Researcher: The target is the polymerase nucleotidyl transferase domain-containing protein from the Rhizobium/Agrobacterium group.

Target sequence: MTTRLDRRQVIERLRDDAEAVRSCGATSLYVYGSVARDEAVTTSDIDLFIDYDPASRFNAFDLIGIKLMLEKHLETPVDITTRDGLHPQLKASIEASAVRVF

Starting nanobody sequence: QVQLVESGGGPVEAGGSLRLSCAASGRTDSNHGMAWFRQAPGKEREFLSVLFWRVDVASIADSVKGRFTMSRDPAKITVYLQMNGLKPEDTAVYYCAAANGRSRYSVSPPEGYVDWGQGTQVTVSS

Computed backbone of the complex, before any changes:
């Protein structure tokens, strides 16, 4: 029994959902936090942020829908936001260490 | 605009079940979510559930979790609210609502929904 979430496995599973995530309006997907540092355990949340086209109809319903769909597929809590929704004091460090899924 | 028609309400005994339906018609190509609310006399509308249309996943309010479930017909733009273990406090007018367009708000406030049905009465007797 493993208590770690392997970064490569998480990224591969996220890529399996890339088409679904794009269809909701995301133009990119990044993982950050403990998964990006390869320090995650099975009780860790998966921290994600996305880009979207600001001229599109992307909204809170799409973002929450992506969260719930990924949580169902990954069987793990997901914390997802947009790039401009990242905490201002942490944004630069998050962007520097984030791993691009697509 | 989206036109919404609820059905399936009526009287039911405590402990019983009902299934509400909401059929959507009109301009539905921008539908991001469909929700159920209810309003008891003298109270504000209460959020019950929302189905996120593109991913076919529902979120249910804590107050009814375990008793109510939400689903859709994959062949149509129709959502359902299955209500089990009904109590007299569930007596209310039940409303279907649709979120169409740019909403930057959370999914539980009624202000995030632009189209509403006329409502269907559910009356739970003891």
């Amino acid at each position: 029994m493993t208590t770690r979430l392997d970064r490569r496995q998480v990224i591969e599973r996220l890529r399996d959902d890339a088409e679904a995530v794009r269809s909701c309006g995301a133009t990119s997907l990044y993982v950050y936090g403990s998964v990006a540092r390869d320090e995650a355990v099975t009780t860790s949340d998966i921290d994600l942020f996305i880009d979207y086209d600001p001229a599109s109809r992307f909204n809170a319903f799409d973002l929450i829908g992506i969260k719930l769909m990924l949580e169902k597929h990954l069987e793990t809590p997901v914390d997802i936001t947009t790039r401009d929704g990242l905490h201002p004091q942490l944004k630069a460090s998050i962007e520097a260490s984030a791993v691009r899924v697509f | 605009q989206v036109q919404l028609v609820e059905s399936g309400g009526g009287p039911v005994e405590a402990g019983g079940s009902l299934r509400l339906s909401c059929a959507a018609s009109g301009r539905t190509d921008s539908n991001h979510g469909m929700a159920w609310f209810r309003q008891a006399p003298g109270k504000e509308r209460e959020f019950l559930s929302v189905l996120f249309w593109r991913v076919d996943v529902a979120s249910i309010a804590d107050s009814v979790k375990g008793r109510f479930t939400m689903s859709r017909d994959p062949a149509k733009i129709t959502v359902y609210l299955q209500m089990n273990g009904l109590k007299p406090e569930d007596t209310a007018v039940y409303y279907c609502a649709a979120a169409n367009g740019r909403s930057r708000y959370s999914v539980s406030p009624p202000e995030g929904y632009v189209d509403w049905g006329q409502g269907t009465q559910v009356t739970v007797s003891s």

Modeller: All structures and all effects on binding discussed here come from a structure prediction model; none has been measured in a laboratory.

Researcher: Take Val55Thr first, in CDR2. The two side chains are similar in size, but threonine carries a hydroxyl. What happens?

Modeller: This variant ranks worse in the predictions, so the starting design remains the running best. Numbering is sequential along each chain. In the starting design, the binder's Val55 packs against Cys24, Gly65 and Met69 of the target, a largely nonpolar spot. With threonine, the model doesn't settle on a placement it trusts, so there are no new contacts to compare. A likely reason is that the hydroxyl suits these greasy neighbours less well than valine's plain hydrocarbon surface.

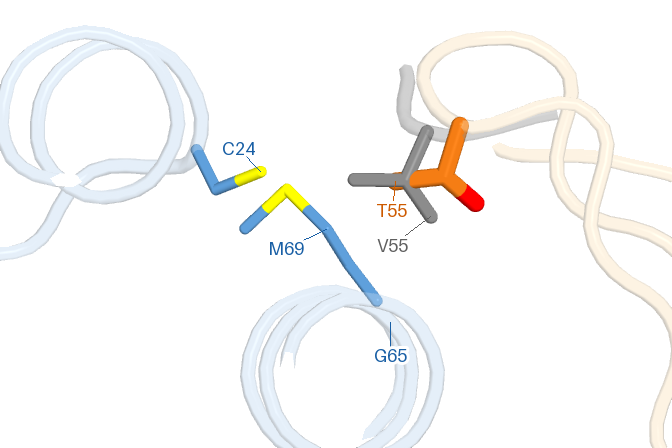
Val55Thr, with the old side chain in gray, the new one in orange, and the target's Cys24, Gly65 and Met69 in blue. Only one of the repeated predictions is pictured each time, with dashes for its possible hydrogen bonds; the description keeps to bonds found in a majority of the models.

Researcher: Next is His32Leu, in CDR1. What does the histidine do, and can leucine stand in for it?

Modeller: Predicted affinity is lower with leucine, and the running best is unchanged. His32 of the binder packs on the target's Arg57, Asn59 and Phe61 and hydrogen-bonds to Asp62. Leucine could still offer packing, but its side chain can't form a hydrogen bond, which probably matters beside an acidic residue. The model gives no reliable pose for the variant, so its actual contacts are unknown.

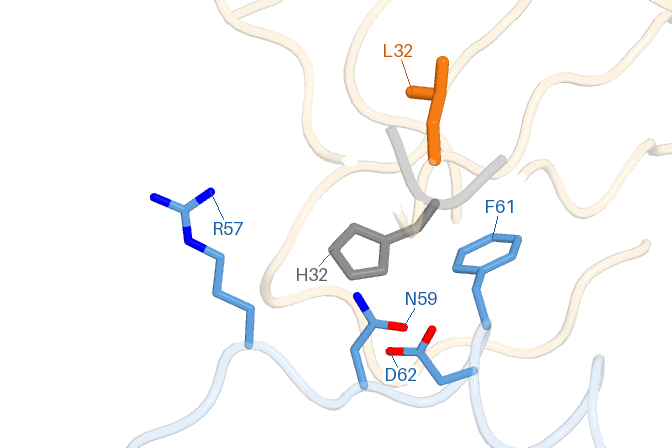
His32Leu, shown with the target's Arg57, Asn59, Phe61 and Asp62.

Researcher: Gly112Asp puts a charged side chain into CDR3, where there was none. Does the interface accept it?

Modeller: The substitution is expected to hurt affinity, and it isn't carried forward. Gly112 makes only marginal contact with the target's Phe61, so little direct contact was at stake. The predicted pose becomes unreliable with aspartate in place. One plausible reading is that a negative charge is unwelcome so close to an aromatic, nonpolar side chain.

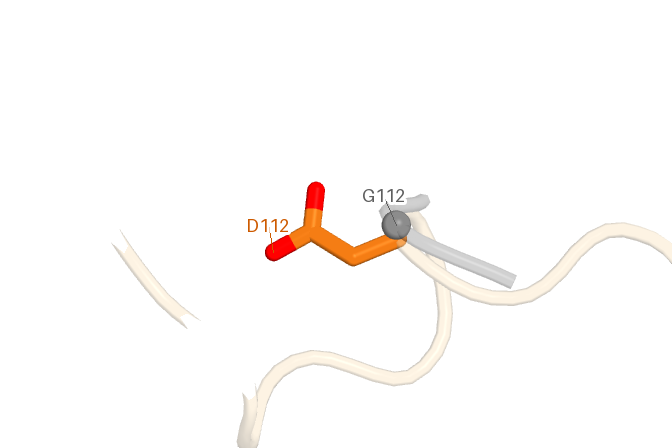
Gly112Asp, drawn without target residues because none is close enough.

Researcher: Now a pair: Ser30Asp + Arg102Lys. The first is in CDR1, the second in CDR3. How does the variant compare?

Modeller: It is predicted to bind more tightly and becomes the running best. Ser30 only packs on the target's Arg57; Asp30 keeps that packing and adds a salt bridge to the same arginine. Position 102 goes the other way: Arg102 hydrogen-bonds to the backbone of the target's Ser56, while Lys102 just grazes Asn59. Val57 of the binder also gains packing on Gly65. The pairing of opposite charges at position 30 is the likeliest source of the gain, but the two substitutions aren't tested apart.

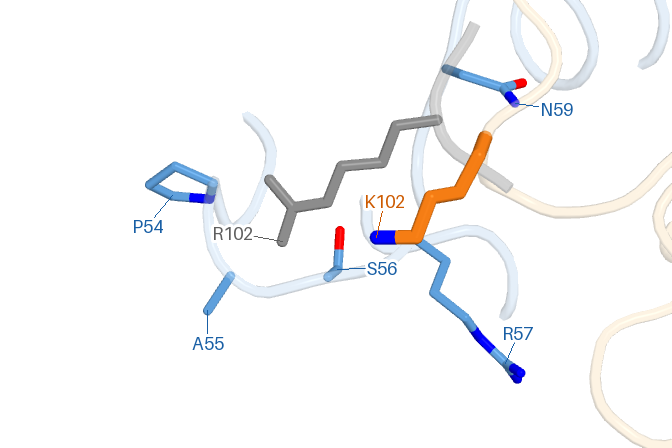
Arg102Lys, shown with the target's Pro54, Ala55, Ser56, Arg57 and Asn59.

Researcher: With Asp30 and Lys102 in place, consider His32Arg + Pro109Ser. Arginine could pair with Asp62, but the target's Arg57 is close too. And Pro109?

Modeller: Predicted affinity is much lower, so both substitutions are dropped. In the running best, His32 packs on Arg57 and hydrogen-bonds to Asp62, while Pro109, in CDR3, has no steady contact with the target. The variant has no dependable pose, so it isn't possible to say whether Arg32 reaches Asp62. Serine is more flexible than proline and may loosen the CDR3 loop, but the contacts can't show which substitution does the damage.

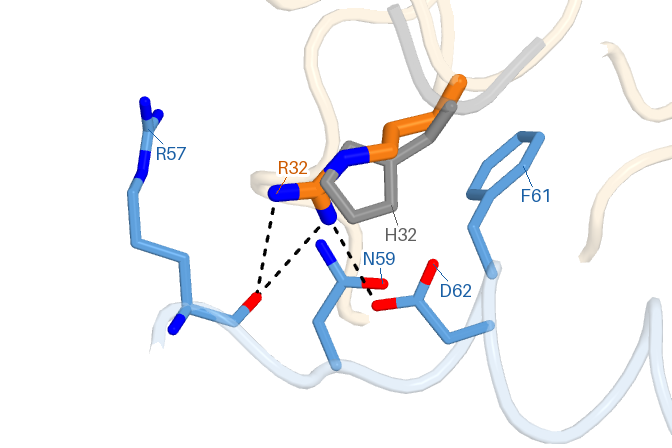
His32Arg, shown with the target's Arg57, Asn59, Phe61 and Asp62.

Researcher: Staying in CDR3, what about Lys102Asp + Val107Pro? One reverses a charge; the other exchanges one nonpolar residue for another.

Modeller: The pair is expected to enhance affinity, and it becomes the running best. Val107 packs on the target's Phe61; Pro107 keeps that contact and extends it to Ile64. Lys102 was only grazing Asn59, and Asp102 shows no steady contact in this model. The wider nonpolar contact at position 107 may help, as may removing a positive charge from the neighbourhood of Arg57. The two effects can't be separated here.

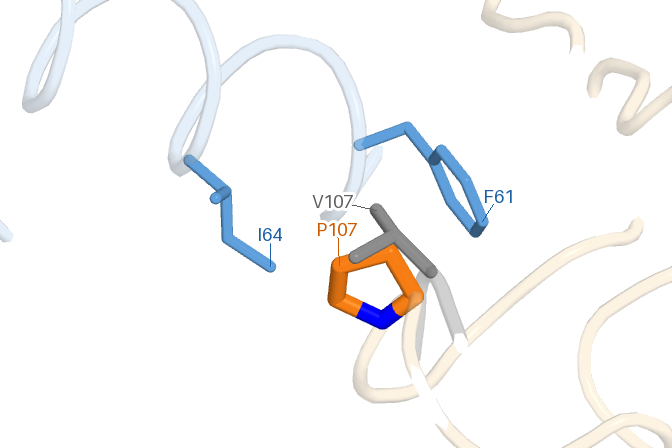
Val107Pro, shown with the target's Phe61 and Ile64.

Researcher: Back to position 32 with His32Tyr. Tyrosine is aromatic and can still hydrogen-bond. Is it a fair replacement?

Modeller: Predicted affinity is about the same, so the running best stays as it is. Both residues hydrogen-bond to the backbone of the target's Arg57 and pack on Arg57, Asn59 and Asp62. Tyr32 gives up the histidine's hydrogen bonds to Asn59 and Asp62 but adds packing on Phe61. Elsewhere, the binder loses the backbone hydrogen bond from Asn100 to Asn59, and Ser103 and Tyr113 no longer pack on Phe61. Tyrosine's larger aromatic surface may offset those losses.

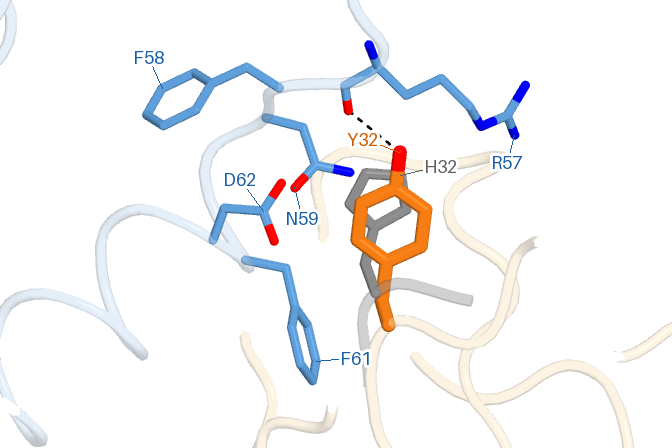
His32Tyr, shown with the target's Arg57, Phe58, Asn59, Phe61 and Asp62.

Researcher: Gly33Leu + Asn100Tyr enlarges two side chains, one in CDR1 and one in CDR3. Is there room?

Modeller: The variant ranks far worse in the predictions, and neither substitution is kept. Gly33 lies at the edge of contact with the target's Phe61, and the backbone of Asn100 hydrogen-bonds to Asn59. The model can't place the variant with any confidence. Crowding from the added bulk is a reasonable suspicion, though nothing shows which residue is responsible.

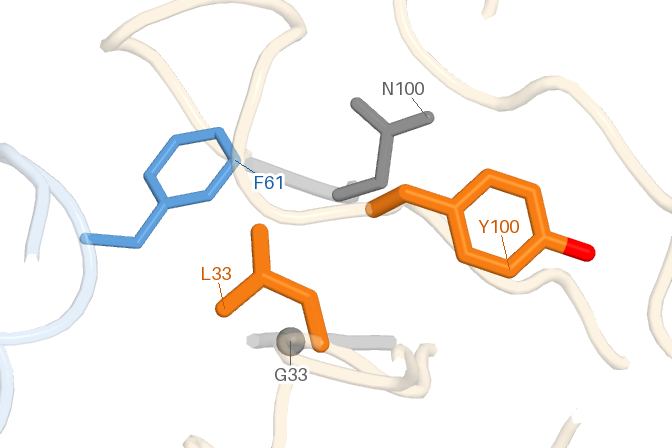
Gly33Leu + Asn100Tyr, shown with the target's Phe61.

Researcher: Tyr105Gly does the opposite, removing a large side chain from CDR3. What does that cost?

Modeller: Nothing, according to the model: the variant is predicted to bind more tightly and becomes the running best. Tyr105 has only a slight contact with the target's Phe61, and Gly105 makes similarly slight contact with Ala60 and Phe61. Meanwhile, His32 loses its hydrogen bond to the Arg57 backbone and its packing on Asn59. The listed contacts therefore don't explain the gain. Perhaps a bulky ring that contributed so little was simply in the way.

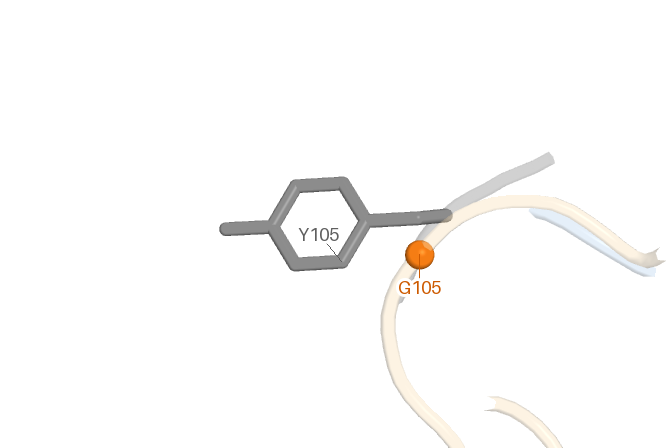
Tyr105Gly, drawn without target residues because none is close enough.

Researcher: Position 32 again: His32Arg, this time without a change at 109, and with Asp102, Gly105 and Pro107 now present. What does the model say?

Modeller: Predicted affinity is higher, and Arg32 joins the running best. His32 packs on Arg57 and Asp62 of the target and hydrogen-bonds to Asp62. Arg32 still packs on Asp62, but now forms a salt bridge with it and hydrogen-bonds to the backbone of Ser56 and Arg57. There is a price: its positive charge sits near that of Arg57, and the binder's Asp30, Arg54 and Val57 each lose a contact. The opposite charge on Asp62 probably outweighs this. The earlier failure of arginine here came alongside Pro109Ser and in a different CDR3, so either could account for the contrast.

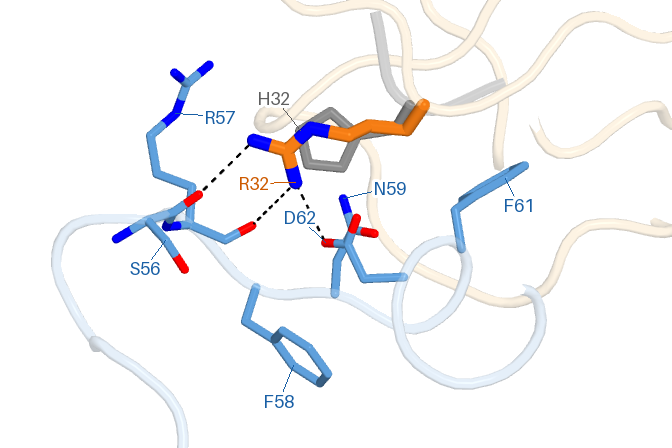
His32Arg in the later design, shown with the target's Ser56, Arg57, Phe58, Asn59, Phe61 and Asp62.

Researcher: Consider Tyr113Leu, near the end of CDR3. Both residues can pack, but only one is aromatic.

Modeller: This substitution is expected to reduce affinity sharply, so Tyr113 stays. It packs on the target's Phe61. Leucine is nonpolar too, yet the model finds no pose it can stand behind. Losing an aromatic partner for Phe61 is a sensible explanation, though there are no new contacts to confirm it.

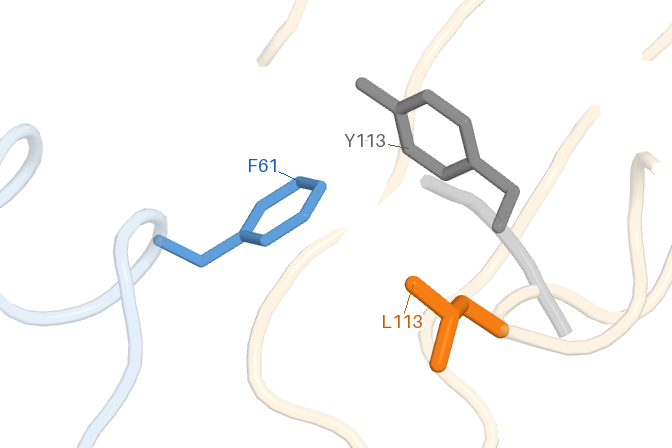
Tyr113Leu, with the variant laid onto the earlier design's pose and the target's Phe61 shown.

Researcher: Ala99Met offers a longer nonpolar side chain, also in CDR3. Could it cover more of the target?

Modeller: It is predicted to bind much more weakly, and alanine is retained. Both Ala99 and Met99 pack on Phe61 of the target, so the direct contact looks preserved. What disappears is the hydrogen bond from Arg32 to the Ser56 backbone. That loss alone hardly accounts for so large a drop; the longer side chain may be too big for the space.

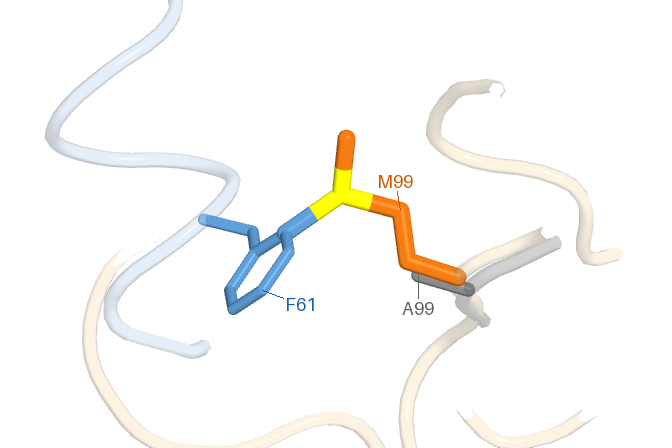
Ala99Met, shown with the target's Phe61.

Researcher: What about Asn100Gln + Gly101Phe, two neighbours in CDR3?

Modeller: Predicted affinity falls steeply, and the running best is unchanged. Asn100 makes a backbone hydrogen bond to the target's Asn59, whereas Gln100 has no steady contact. Gly101 touches Arg57 and Asn59 only lightly, whereas Phe101 packs on Arg57. Around them, Arg32 loses its hydrogen bond to the Ser56 backbone and no longer sits close to Arg57, and Asp102 loses a salt bridge to Arg57. Phenylalanine's bulk may be displacing these polar contacts, but the pair isn't separated.

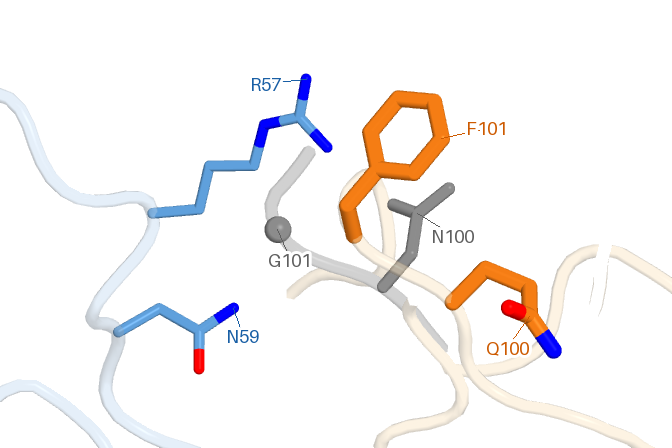
Asn100Gln + Gly101Phe, shown with the target's Arg57 and Asn59.

Researcher: Val50Thr + Tyr113Asn joins a CDR2 position to one already examined in CDR3. What is the result?

Modeller: The variant ranks far worse in the predictions, and both original residues remain. Val50 barely meets the target's Phe61, while Thr50 packs on it. Tyr113 packs on Phe61, but Asn113 has no steady contact. The binder also sits differently on the target, so a residue-by-residue comparison is of limited use. Losing the aromatic ring at 113 fits the result with leucine, but the part played by Thr50 is unclear.

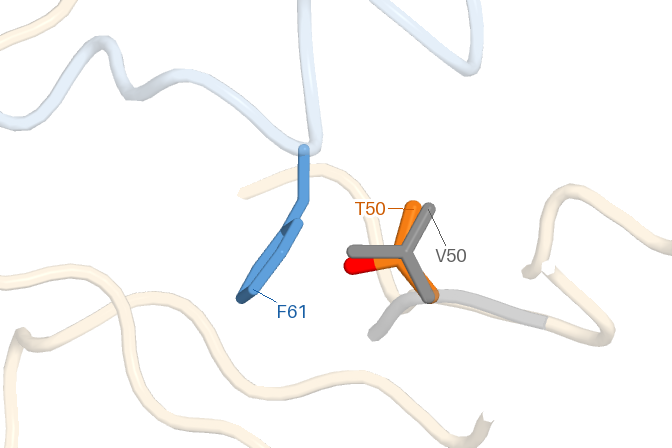
Val50Thr, with the old binder laid onto the new pose and the target's Phe61 shown.

Researcher: Arg32Gln + Ser103His keeps position 32 polar but removes its charge, and enlarges position 103. Is polarity enough?

Modeller: Not in this combination: predicted affinity is far lower, and the variant is set aside. Arg32 gives up its salt bridge to Asp62 and its hydrogen bonds to the Ser56 and Arg57 backbones. Gln32 instead hydrogen-bonds to Asn59 and packs on Phe61. His103 keeps serine's contacts, a backbone hydrogen bond to Asn59 and packing on Phe61. Elsewhere, Asn100 loses its backbone hydrogen bond, and Pro107 and Tyr113 lose their packing on Phe61. The missing charge opposite Asp62 is a likely factor, though His103 may contribute.

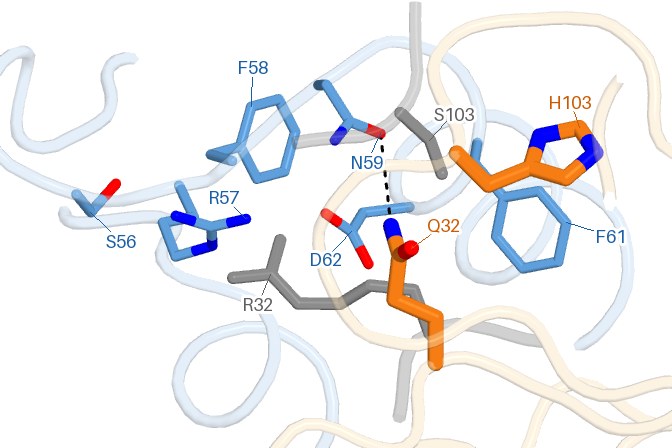
Arg32Gln + Ser103His, shown with the target's Ser56, Arg57, Phe58, Asn59, Phe61 and Asp62.

Researcher: Arg32His + Pro107Leu returns histidine to position 32 and tries leucine at 107. How does that fare?

Modeller: It is expected to hurt affinity badly, so Arg32 and Pro107 stay. His32 packs on Arg57 and Asp62 and hydrogen-bonds to Asp62, but the salt bridge and the backbone-directed hydrogen bonds are gone. Leu107 packs on Phe61 and Ile64, just as Pro107 does, and Asp30 regains packing on Arg57. Histidine was tolerated here before, with a smaller predicted deficit, so leucine's greater flexibility may add to the loss. The contacts don't show it.

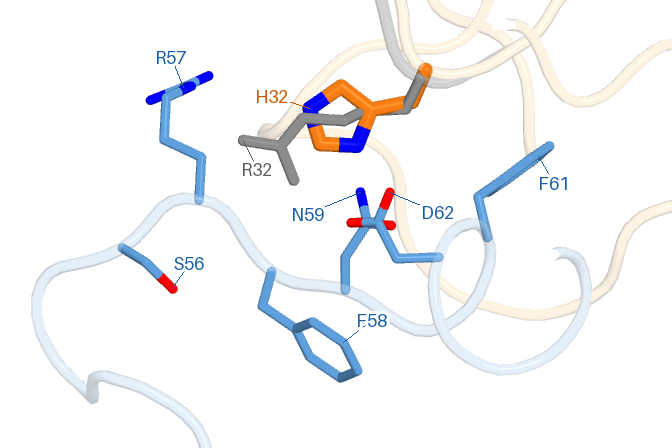
Arg32His, shown with the target's Ser56, Arg57, Phe58, Asn59, Phe61 and Asp62.

Researcher: And Asp102Asn, which removes a charge while barely changing the size?

Modeller: Predicted affinity is essentially unchanged, so Asp102 stays. Asp102 forms a salt bridge with the target's Arg57; Asn102 replaces it with a hydrogen bond to the same residue. A polar partner for Arg57 seems to be sufficient here, with or without the full charge.

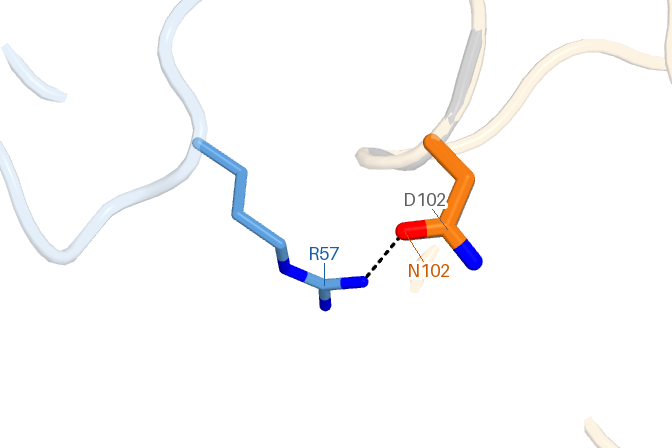
Asp102Asn, shown with the target's Arg57.

Researcher: Which design is the overall best, then?

Modeller: The one carrying Ser30Asp, His32Arg, Arg102Asp, Tyr105Gly and Val107Pro relative to the start. Its predicted affinity is far higher than the starting design's, and its modelled interface is confident, though whether it really binds is unknown.

Final nanobody sequence: QVQLVESGGGPVEAGGSLRLSCAASGRTDDNRGMAWFRQAPGKEREFLSVLFWRVDVASIADSVKGRFTMSRDPAKITVYLQMNGLKPEDTAVYYCAAANGDSRGSPSPPEGYVDWGQGTQVTVSS

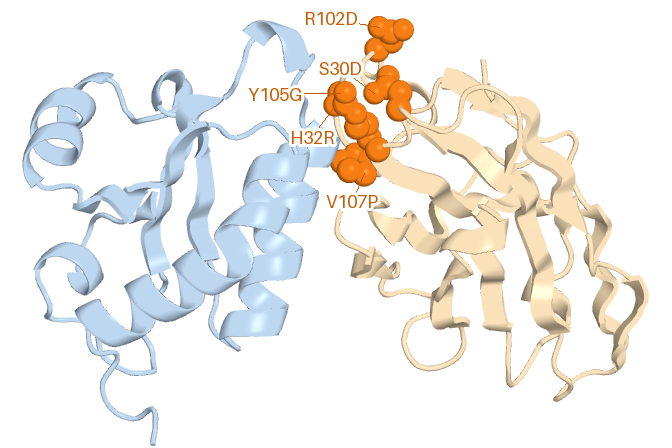
The whole final complex, with the target in pale blue, the binder in pale orange, and the side chains that differ from the start as orange spheres.

Researcher: What does this target want from a binder?

Modeller: The predictions favor a nonpolar, partly aromatic core with charges matched around it. The target's Phe61 is the hub. Tyr113 packs on it, and both replacements tried, leucine alone and asparagine alongside Val50Thr, fare far worse, so keep an aromatic there. Ala99 also faces Phe61 and should stay small. Pro107 reaches Phe61 and Ile64, but its benefit was only seen alongside other changes. In CDR2, Val55 should stay nonpolar against Gly65 and Met69. Phe52 and Val57 cover the same greasy helix surface, though neither was varied.

Around that core, the target's Asp62 favors a positive partner. Arg32 supplies one, and Arg54, never varied, supplies another. At position 32, tyrosine matches histidine, leucine is worse, and glutamine does badly in combination with Ser103His. The target's Arg57 favors acidic or polar partners: Asp30 looks useful, though it was only tested as part of a pair, and aspartate and asparagine are equivalent at 102.

Finally, avoid bulk or charge where CDR3 runs close to the target. Aspartate at Gly112 is unfavorable, and large residues at Gly33, Asn100 and Gly101 appear only in failing pairs, so caution is sensible there, not certainty. Trimming Tyr105 to glycine helps, a reminder that a large side chain with little contact may be worth removing.